Mutations in a nanobody directed at a Pvc16 N-terminal domain-containing protein

The target was a Pvc16 N-terminal domain-containing protein from a Cytophagales bacterium, possibly a single domain of it.

Target sequence: MIYNALQAVVSQLNDFLKVNFQQTEDKAILGTILDEEGSVPEGNRNKVIMTVVNMDQETAAQWARTFVREERGGKKYELNNPLNFNVDILVSTLFTDYDESLKFLSEAIYFFQAKSVFTKEDTPKLPDNIQQLSFETIKLTYGEAHSLWTALGAKYMPSVLFKMRMLSFQNSERQEVYEVLYPVVVATPDHNMN

Starting nanobody, numbered sequentially along the chain: QVQLVESGGGLVQAGGSLRLSCAASGFTFSDYNSWWYRQAPGKEREWVAAILSIIDKTWYADSVKGRFTISRDNAKNTVYLQMNSLKPEDTAVYYCNVRGLSSSGIVEDYWGQGTQVTVSA

Structure prediction before any mutation:
């Protein structure tokens, strides 16, 4: 799910970078900045590197509603919680020429500003259970940035941090409640959905 | 099975025009980004025109902008490159390329065999 979603985004970013820099090579990759040995992999050099640095499930007060369960008179069924995952994606540039690092980073930022929402309609290769991806920048204080780069074990490089919000449903039978504009939650065990 | 078949290459005098075609089978062009590349003798392959499907917009390399036009006919499952005001430096093998994702999330990159374009002075 997450891998296929991110590969769809990386593929589109690659094509965008190709047309804007008149390049023939893919310049964007999905991966870690350093390998297990703490070295920069050869394939990461002169690339825009997209790295997952955090992931959590969104638990907001508006999502703490009870699922509605109704008998078959009104054509309503149990509605499970939609799953909203927040994935923090660090976009870093590691080019031999520092000027190129800044130019590629700027175009990557522009790509996500110009295409901040990916839907199933405009991105048909999204996994079937994913309805939408959305991207917004995360602002870091100097302390937060220090903590992030320390945890990565890498020296700072030109980068931007995005929050990718992934809206998905775990189960296709949820389609039978199309008329619900937003989830109505009744307490139901997730596992007991036949 | 994905197949791309280019046609329309040939010999033309400078200032002339050619129209290249790339017919596809085994997939639908609207699901993929479509490209025309060229490779001159002793040079690296370079793209000259593109349609990015998400945006349904066209891009051109600076060397061909204003002279070349990429278009797509979804009913015929065919991509075209109209080449006008041809110059000797446009002499190359021209390749049709499509790029996208498989249903399993693997990047797919399909190429035609190429068609020769020769522009005489």
């Amino acid at each position: 799910m997450i891998y296929n979603a991110l590969q769809a985004v990386v593929s589109q970013l690659n094509d965008f970078l190709k047309v804007n820099f008149q390049q023939t090579e893919d310049k964007a990759i999905l991966g870690t900045i350093l390998d297990e040995e703490g070295s920069v992999p050869e394939g990461n050099r002169n690339k825009v590197i997209m790295t997952v640095v955090n992931m959590d499930q969104e638990t907001a007060a508006q999502w703490a509603r009870t699922f509605v369960r109704e008998e078959r008179g009104g054509k309503k069924y149990e509605l499970n919680n939609p799953l909203n995952f927040n994935v923090d994606i660090l976009v870093s540039t590691l080019f031999t020429d520092y000027d190129e690092s800044l130019k590629f980073l700027s175009e990557a930022i522009y790509f996500f500003q110009a295409k901040s929402v990916f839907t199933k309609e405009d991105t048909p290769k999204l996994p079937d259970n994913i309805q939408q991806l959305s991207f917004e920048t995360i602002k870091l204080t100097y302390g937060e940035a220090h903590s992030l780069w320390t945890a990565l074990g890498a020296k700072y490089m030109p980068s931007v941090l995005f929050k990718m919000r992934m809206l998905s449903f775990q189960n296709s039978e949820r389609q039978e409640v199309y008329e619900v504009l937003y989830p109505v939650v009744v307490a139901t065990p997730d596992h007991n959905m036949n | 099975q994905v197949q791309l078949v280019e046609s329309g290459g040939g010999l033309v005098q400078a200032g002339g025009s050619l129209r290249l075609s790339c017919a596809a089978s085994g997939f639908t062009f609207s699901d993929y980004n479509s490209w025309w590349y060229r490779q001159a003798p002793g040079k690296e392959r370079e793209w000259v025109a593109a349609i990015l499907s998400i945006i349904d917009k066209t891009w051109y390399a600076d060397s061909v902008k204003g002279r070349f036009t990429i278009s797509r006919d979804n009913a015929k499952n065919t991509v075209y490159l109209q080449m006008n005001s041809l110059k000797p430096e446009d002499t190359a093998v021209y390749y049709c390329n499509v790029r996208g994702l498989s249903s399993s999330g693997i990047v797919e990159d399909y190429w035609g065999q190429g068609t020769q374009v020769t522009v005489s002075a």

All structures and effects described here were computed, and none was confirmed by experiment.

The first step was L52T, in the nanobody's CDR2, where the leucine lay against Asp15 and Val19 on a target helix. The mutation was predicted to diminish binding greatly, and the starting design was kept. The variant could not be placed reliably on the target. Threonine is shorter and more polar, and probably could not cover Val19 as leucine had.

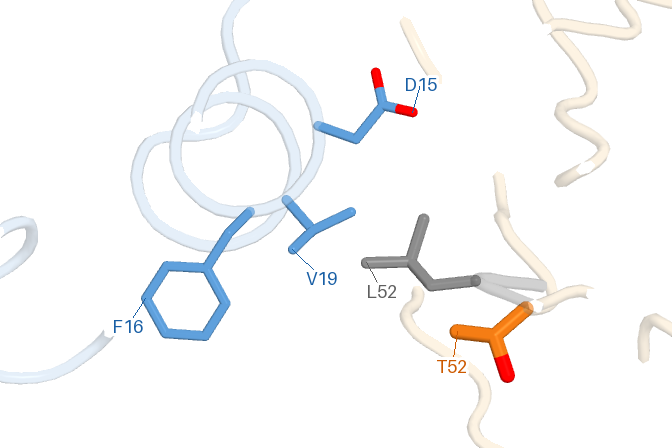
L52T overlaid on the earlier pose near target Asp15, Phe16 and Val19, with the old side chain gray, the new one orange and target residues blue. Here and below, any dashes link polar atoms that lie close in one sampled model; a bond that most other predictions lack is treated as absent in the text.

The next step combined W35F in CDR1 with I54T and W59Y in CDR2. Both tryptophans touched target Val19, Trp35 also reached Asp15 and Lys18, and Ile54 met target Gln12 and Lys115. Predicted affinity was far lower, and the set was dropped. No dependable binding geometry emerged. Each mutation removed nonpolar surface, a plausible cause, although their shares could not be separated.

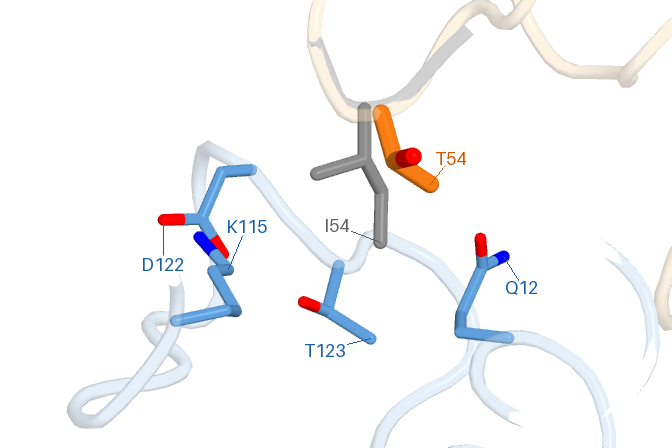
I54T overlaid on the earlier pose near target Gln12, Lys115, Asp122 and Thr123.

N33H replaced a CDR1 asparagine that formed a hydrogen bond with target Asp15. The result was a large predicted loss, so asparagine stayed. The model was unsure where this variant sat. Histidine can also donate a hydrogen bond, but its bulkier ring may not have fitted the geometry of this one.

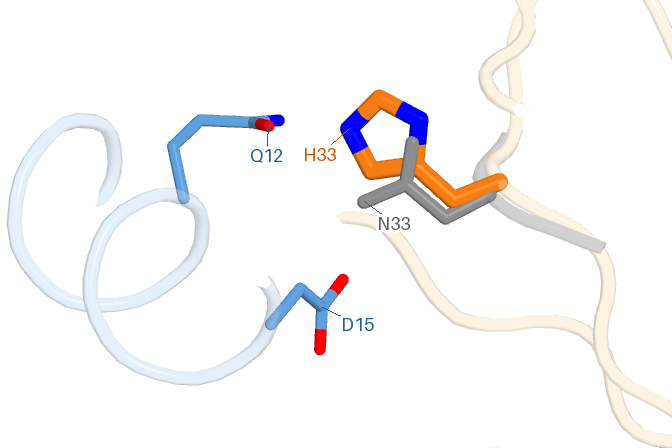
N33H overlaid on the earlier pose near target Gln12 and Asp15.

S103Y changed a CDR3 serine that only grazed Lys125, in a target loop. The modelled interaction got stronger, and this became the best design so far. The tyrosine rested against Lys125, and the nanobody's Tyr32 gained a hydrogen bond to the same residue. Lysine has a long hydrocarbon stem beneath its charge, which a ring probably covered better than serine could.

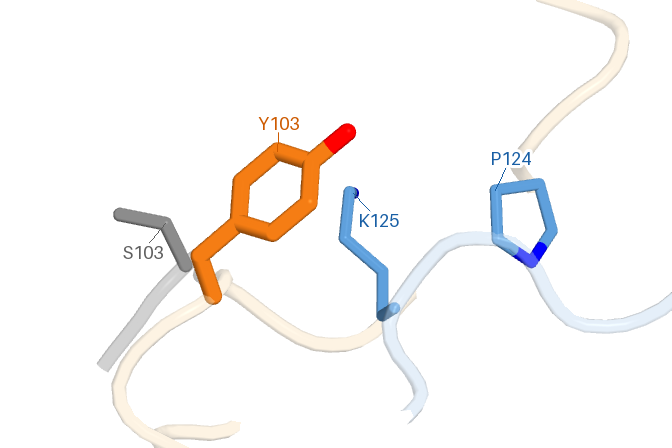
S103Y beside target Pro124 and Lys125.

The following step added S53I and I54V in CDR2 and L101I in CDR3. Ser53 brushed target Gln12, while Ile54 touched target Gln12, Lys115 and Phe118. Leu101 lay on target Gln7 and Ala8, with a backbone hydrogen bond to Lys125. The variant was predicted to bind more tightly, and all three mutations were carried forward. Val54 exchanged target Phe118 for Phe111, Ile101 traded the hydrogen bond for packing on Lys125, and Ile53 lightly touched Gln12, Asp122 and Pro124. The nanobody's Tyr32, Trp47 and Trp59 also gained contacts, suggesting a better overall fit that could not be credited to any one mutation.

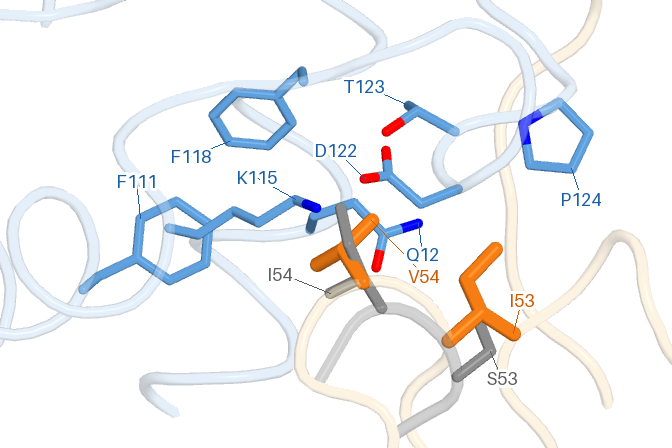
I54V and S53I among target Gln12, Phe111, Lys115, Phe118 and Pro124.

D31W and N33T in CDR1 were then tried with I101N. Asp31 lay against target Pro124, Asn33 was hydrogen-bonded to target Gln12 and Asp15, and Ile101 touched target Gln7, Ala8 and Lys125. Predicted affinity fell sharply, and none was retained. The modelled placement was unreliable. Disrupted hydrogen bonds at 33, lost nonpolar contact at 101 or crowding at 31 could each have been responsible.

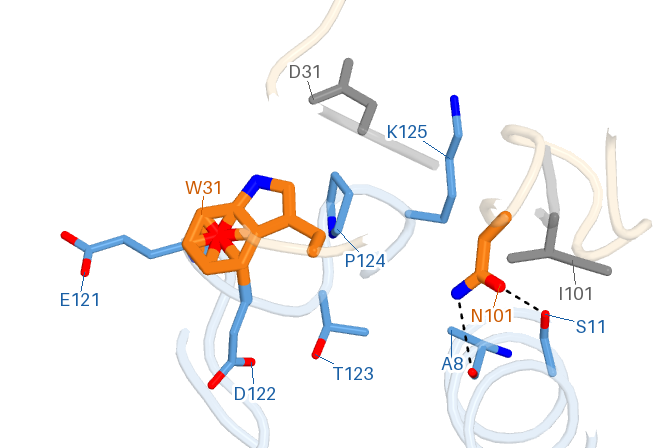
I101N and D31W near target Ala8, Ser11, Pro124 and Lys125.

Another step brought together I53W, G100H and I101D. Ile53 skimmed target Gln12, Asp122 and Pro124, Gly100 in CDR3 skimmed target Ser11, and Ile101 lay on Gln7, Ala8 and Lys125. This variant was predicted to bind far more weakly and was set aside. It had no trustworthy pose. A ring in place of glycine may have crowded the target helix, and aspartate would be costly to bury against Ala8, but neither was tested alone.

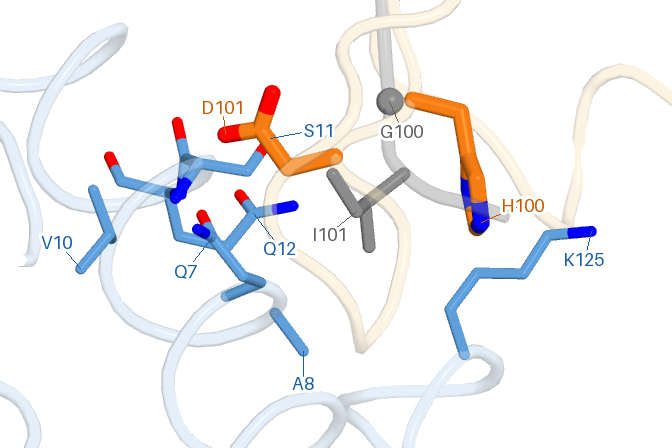
I101D and G100H overlaid on the earlier pose near target Gln7, Ala8, Ser11 and Lys125.

Y32Q altered the CDR1 tyrosine that both leaned on target Lys125 and formed a hydrogen bond with it. The modelled interaction got much weaker, and tyrosine was kept. Glutamine hardly reached the lysine. The nanobody also lost Ile55's contact with target Phe111 and hydrogen bonds from Asp62 to target Gln22 and from Tyr103 to the backbone of target Pro124. The ring therefore seemed to help seat the wider interface.

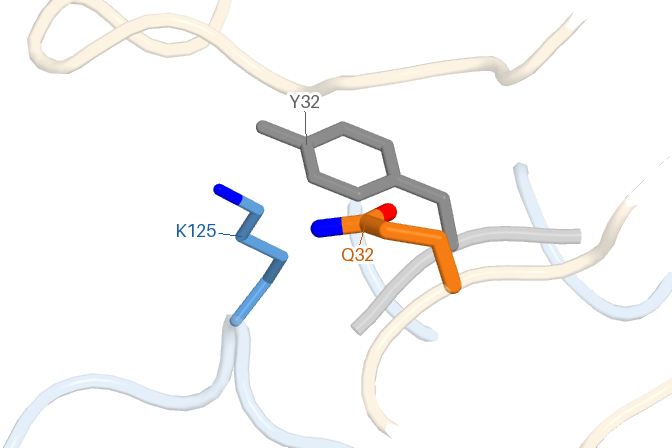
Y32Q beside target Lys125.

I53Y returned to the isoleucine in light contact with target Gln12, Asp122 and Pro124. Predicted affinity was essentially unchanged, and isoleucine remained. The tyrosine also made only glancing contacts. Target Lys125 lost the nanobody's Tyr32 but gained a salt bridge with Asp31 and a hydrogen bond with the backbone of Ile101, exchanges that may have cancelled out.

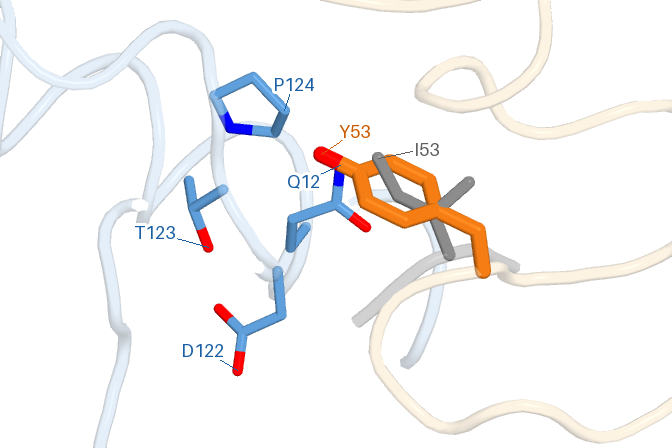
I53Y near target Gln12, Asp122, Thr123 and Pro124.

A50G and L52F in CDR2 came next, together with Y103N. Ala50 grazed target Val19, and Leu52 lay on Asp15 and Val19. Tyr103 covered target Lys125 and was hydrogen-bonded to Asn4 and the backbone of Pro124. The combination brought a large predicted loss and was discarded. The model found no convincing arrangement. As threonine had also fared badly at 52, that site may demand leucine's shape, though the other mutations could also have been the cause.

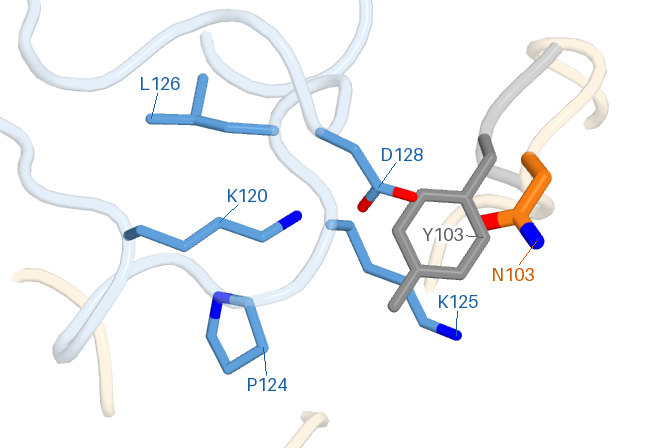
Y103N near target Pro124, Lys125 and Asp128.

F29I changed a CDR1 phenylalanine with no consistent contact with the target. It was predicted to boost binding and joined the best design so far. The isoleucine had no lasting target contact either. The nanobody's Ile53 settled onto target Pro124, while Tyr32, Asp62 and Tyr103 each gave up a contact. These shifts did not explain the gain, which may have come indirectly from the shape of CDR1.

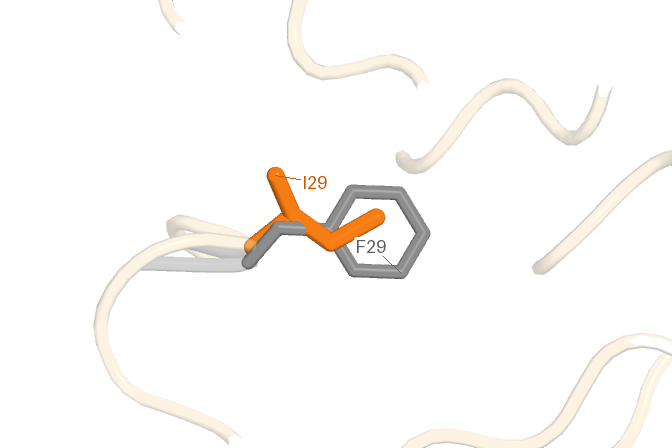
F29I, with no target residue close enough to be drawn.

Y103L replaced the tyrosine that covered target Lys125 and used its own backbone to form a hydrogen bond with target Asn4. The modelled interaction held about level, and tyrosine stayed. Leucine preserved both contacts, suggesting that the position needed nonpolar bulk more than a ring or hydroxyl group.

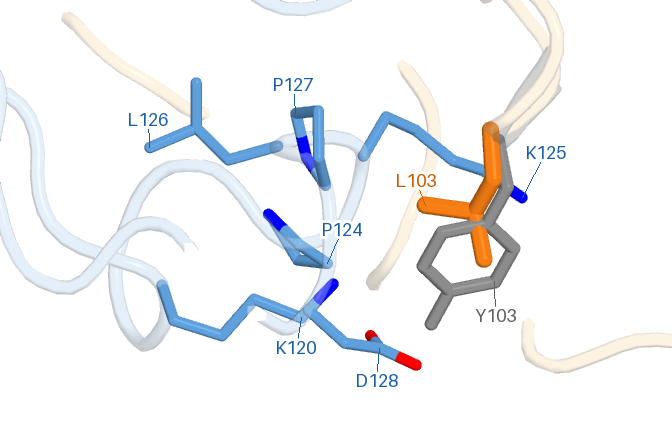
Y103L near target Pro124, Lys125, Pro127 and Asp128.

R99I removed a CDR3 arginine that formed salt bridges with target Asp15 and Asp26, close to the like charge of target Lys18. The variant was predicted to bind much more weakly and was not kept. The nanobody took a different pose, with Ile99 against target Val19 and Asn20. The salt bridges had probably fixed its orientation and outweighed any repulsion from the lysine.

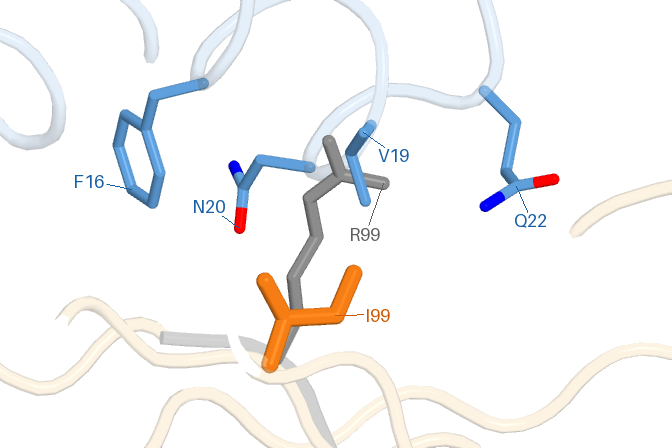
R99I near target Phe16, Val19, Asn20 and Gln22, with the old nanobody overlaid on the new pose.

G105N gave a side chain to a CDR3 glycine that passed lightly over target Tyr3, Asn4 and Gln7. Predicted affinity was much lower, so glycine remained. The asparagine pressed against Asn4, the nanobody's Tyr32 regained packing on target Lys125, and Ile53 lost target Pro124. The contacts did not account for so large a drop, but the loop may have needed glycine's small size or backbone freedom.

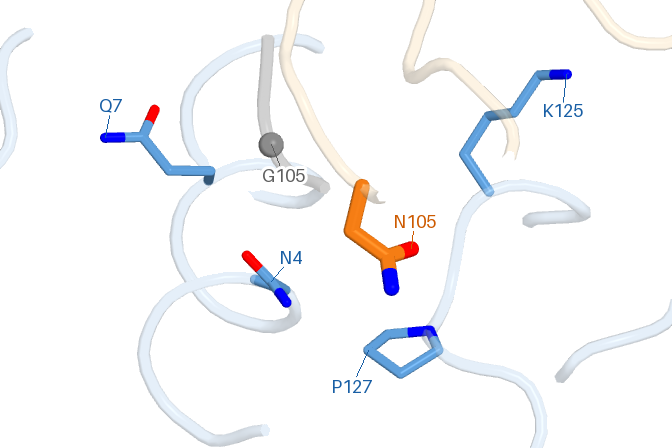
G105N near target Asn4, Gln7, Lys125 and Pro127.

I53S, V54I and Y103S restored three starting residues. Ile53 had been resting on target Pro124, Val54 on target Gln12, Phe111, Lys115 and Thr123, and Tyr103 on target Lys125. The modelled interaction got weaker, and the reversions were dropped. Ser53 had no stable contact, Ile54 gave up Phe111 and Thr123 for Phe118, and Ser103 kept its backbone bond to target Asn4 but no longer covered Lys125. The loss agreed with the earlier predicted gains, without isolating any one position.

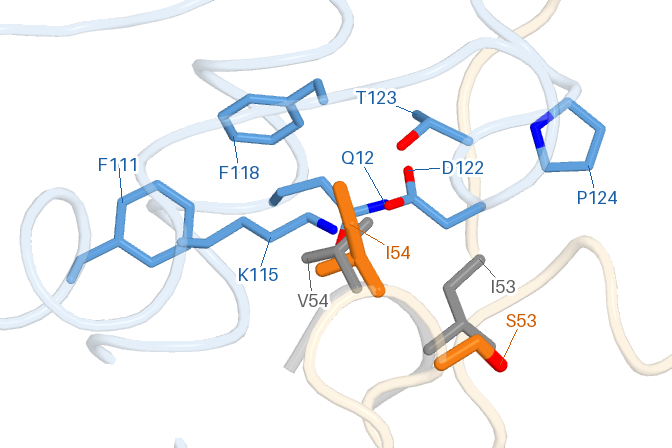
V54I and I53S among target Gln12, Phe111, Lys115, Phe118, Thr123 and Pro124.

A further step combined A50P, I101P and Y103K. Ala50 brushed target Val19, Ile101 lay on target Gln7, Ala8 and Ser11, and Tyr103 contacted target Asn4 and Lys125. This was predicted to diminish binding, and the best design so far stood. Pro50 packed against Val19, and Lys103 added a salt bridge to target Asp128. However, Pro101 lost Ala8, and the nanobody's Leu52, Ile53 and Ile55 lost target Val19, Pro124 and Phe16, respectively. The rigid prolines may have disturbed more packing than the new contacts could repay.

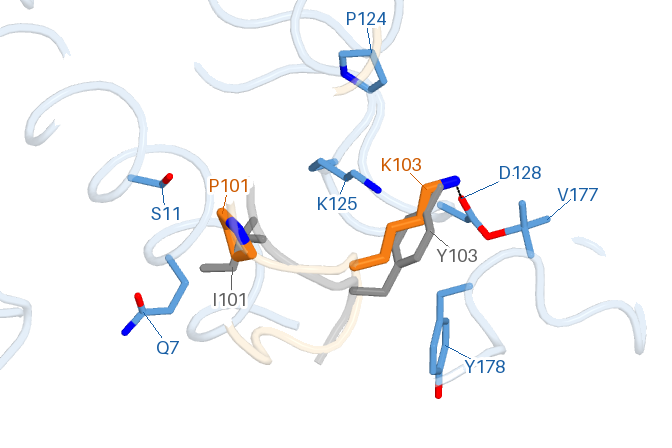
Y103K and I101P near target Gln7, Ser11, Lys125 and Asp128, with the old nanobody overlaid on the new pose.

The best design overall carried F29I, S53I, I54V, L101I and S103Y. Its interface was modelled with confidence, and its predicted affinity was far higher than at the start.

Final sequence: QVQLVESGGGLVQAGGSLRLSCAASGFTISDYNSWWYRQAPGKEREWVAAILIVIDKTWYADSVKGRFTISRDNAKNTVYLQMNSLKPEDTAVYYCNVRGISYSGIVEDYWGQGTQVTVSA

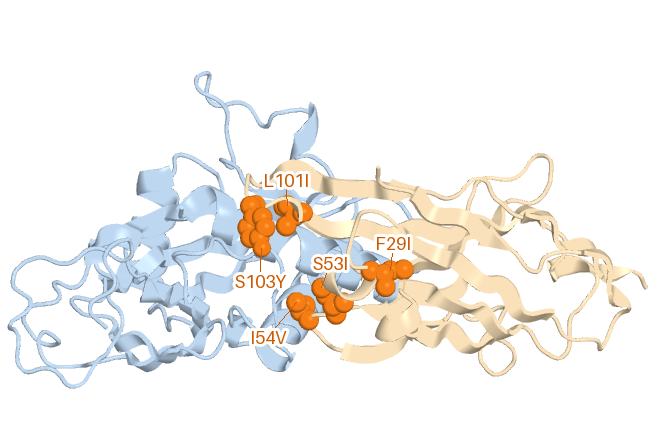
The final complex, with the target pale blue, the nanobody pale orange and side chains that differ from the start as orange spheres.

Against this target, the predictions favored a binder with precise polar partners for Asp15: Arg99, which also paired with target Asp26, and Asn33, which also bonded to target Gln12. Around target Val19 they favored broad nonpolar cover from Trp35, Trp47, Leu52 and Trp59, although only Leu52 was tested alone. Branched nonpolar side chains suited binder position 54, near target Phe111 and Lys115, and position 101, over target Gln7 and Ala8.

At target Lys125, the predictions favored Tyr32 and a sizeable side chain at binder position 103, either tyrosine or leucine. Position 53 accepted isoleucine or tyrosine, and isoleucine was preferred to phenylalanine at 29 despite lying off the interface. They argued against losing the charge at 99, replacing Asn33 or Tyr32, shortening Leu52 and enlarging Gly105. Less certainly, because these came only in combinations, they also argued against polar residues or proline at 101.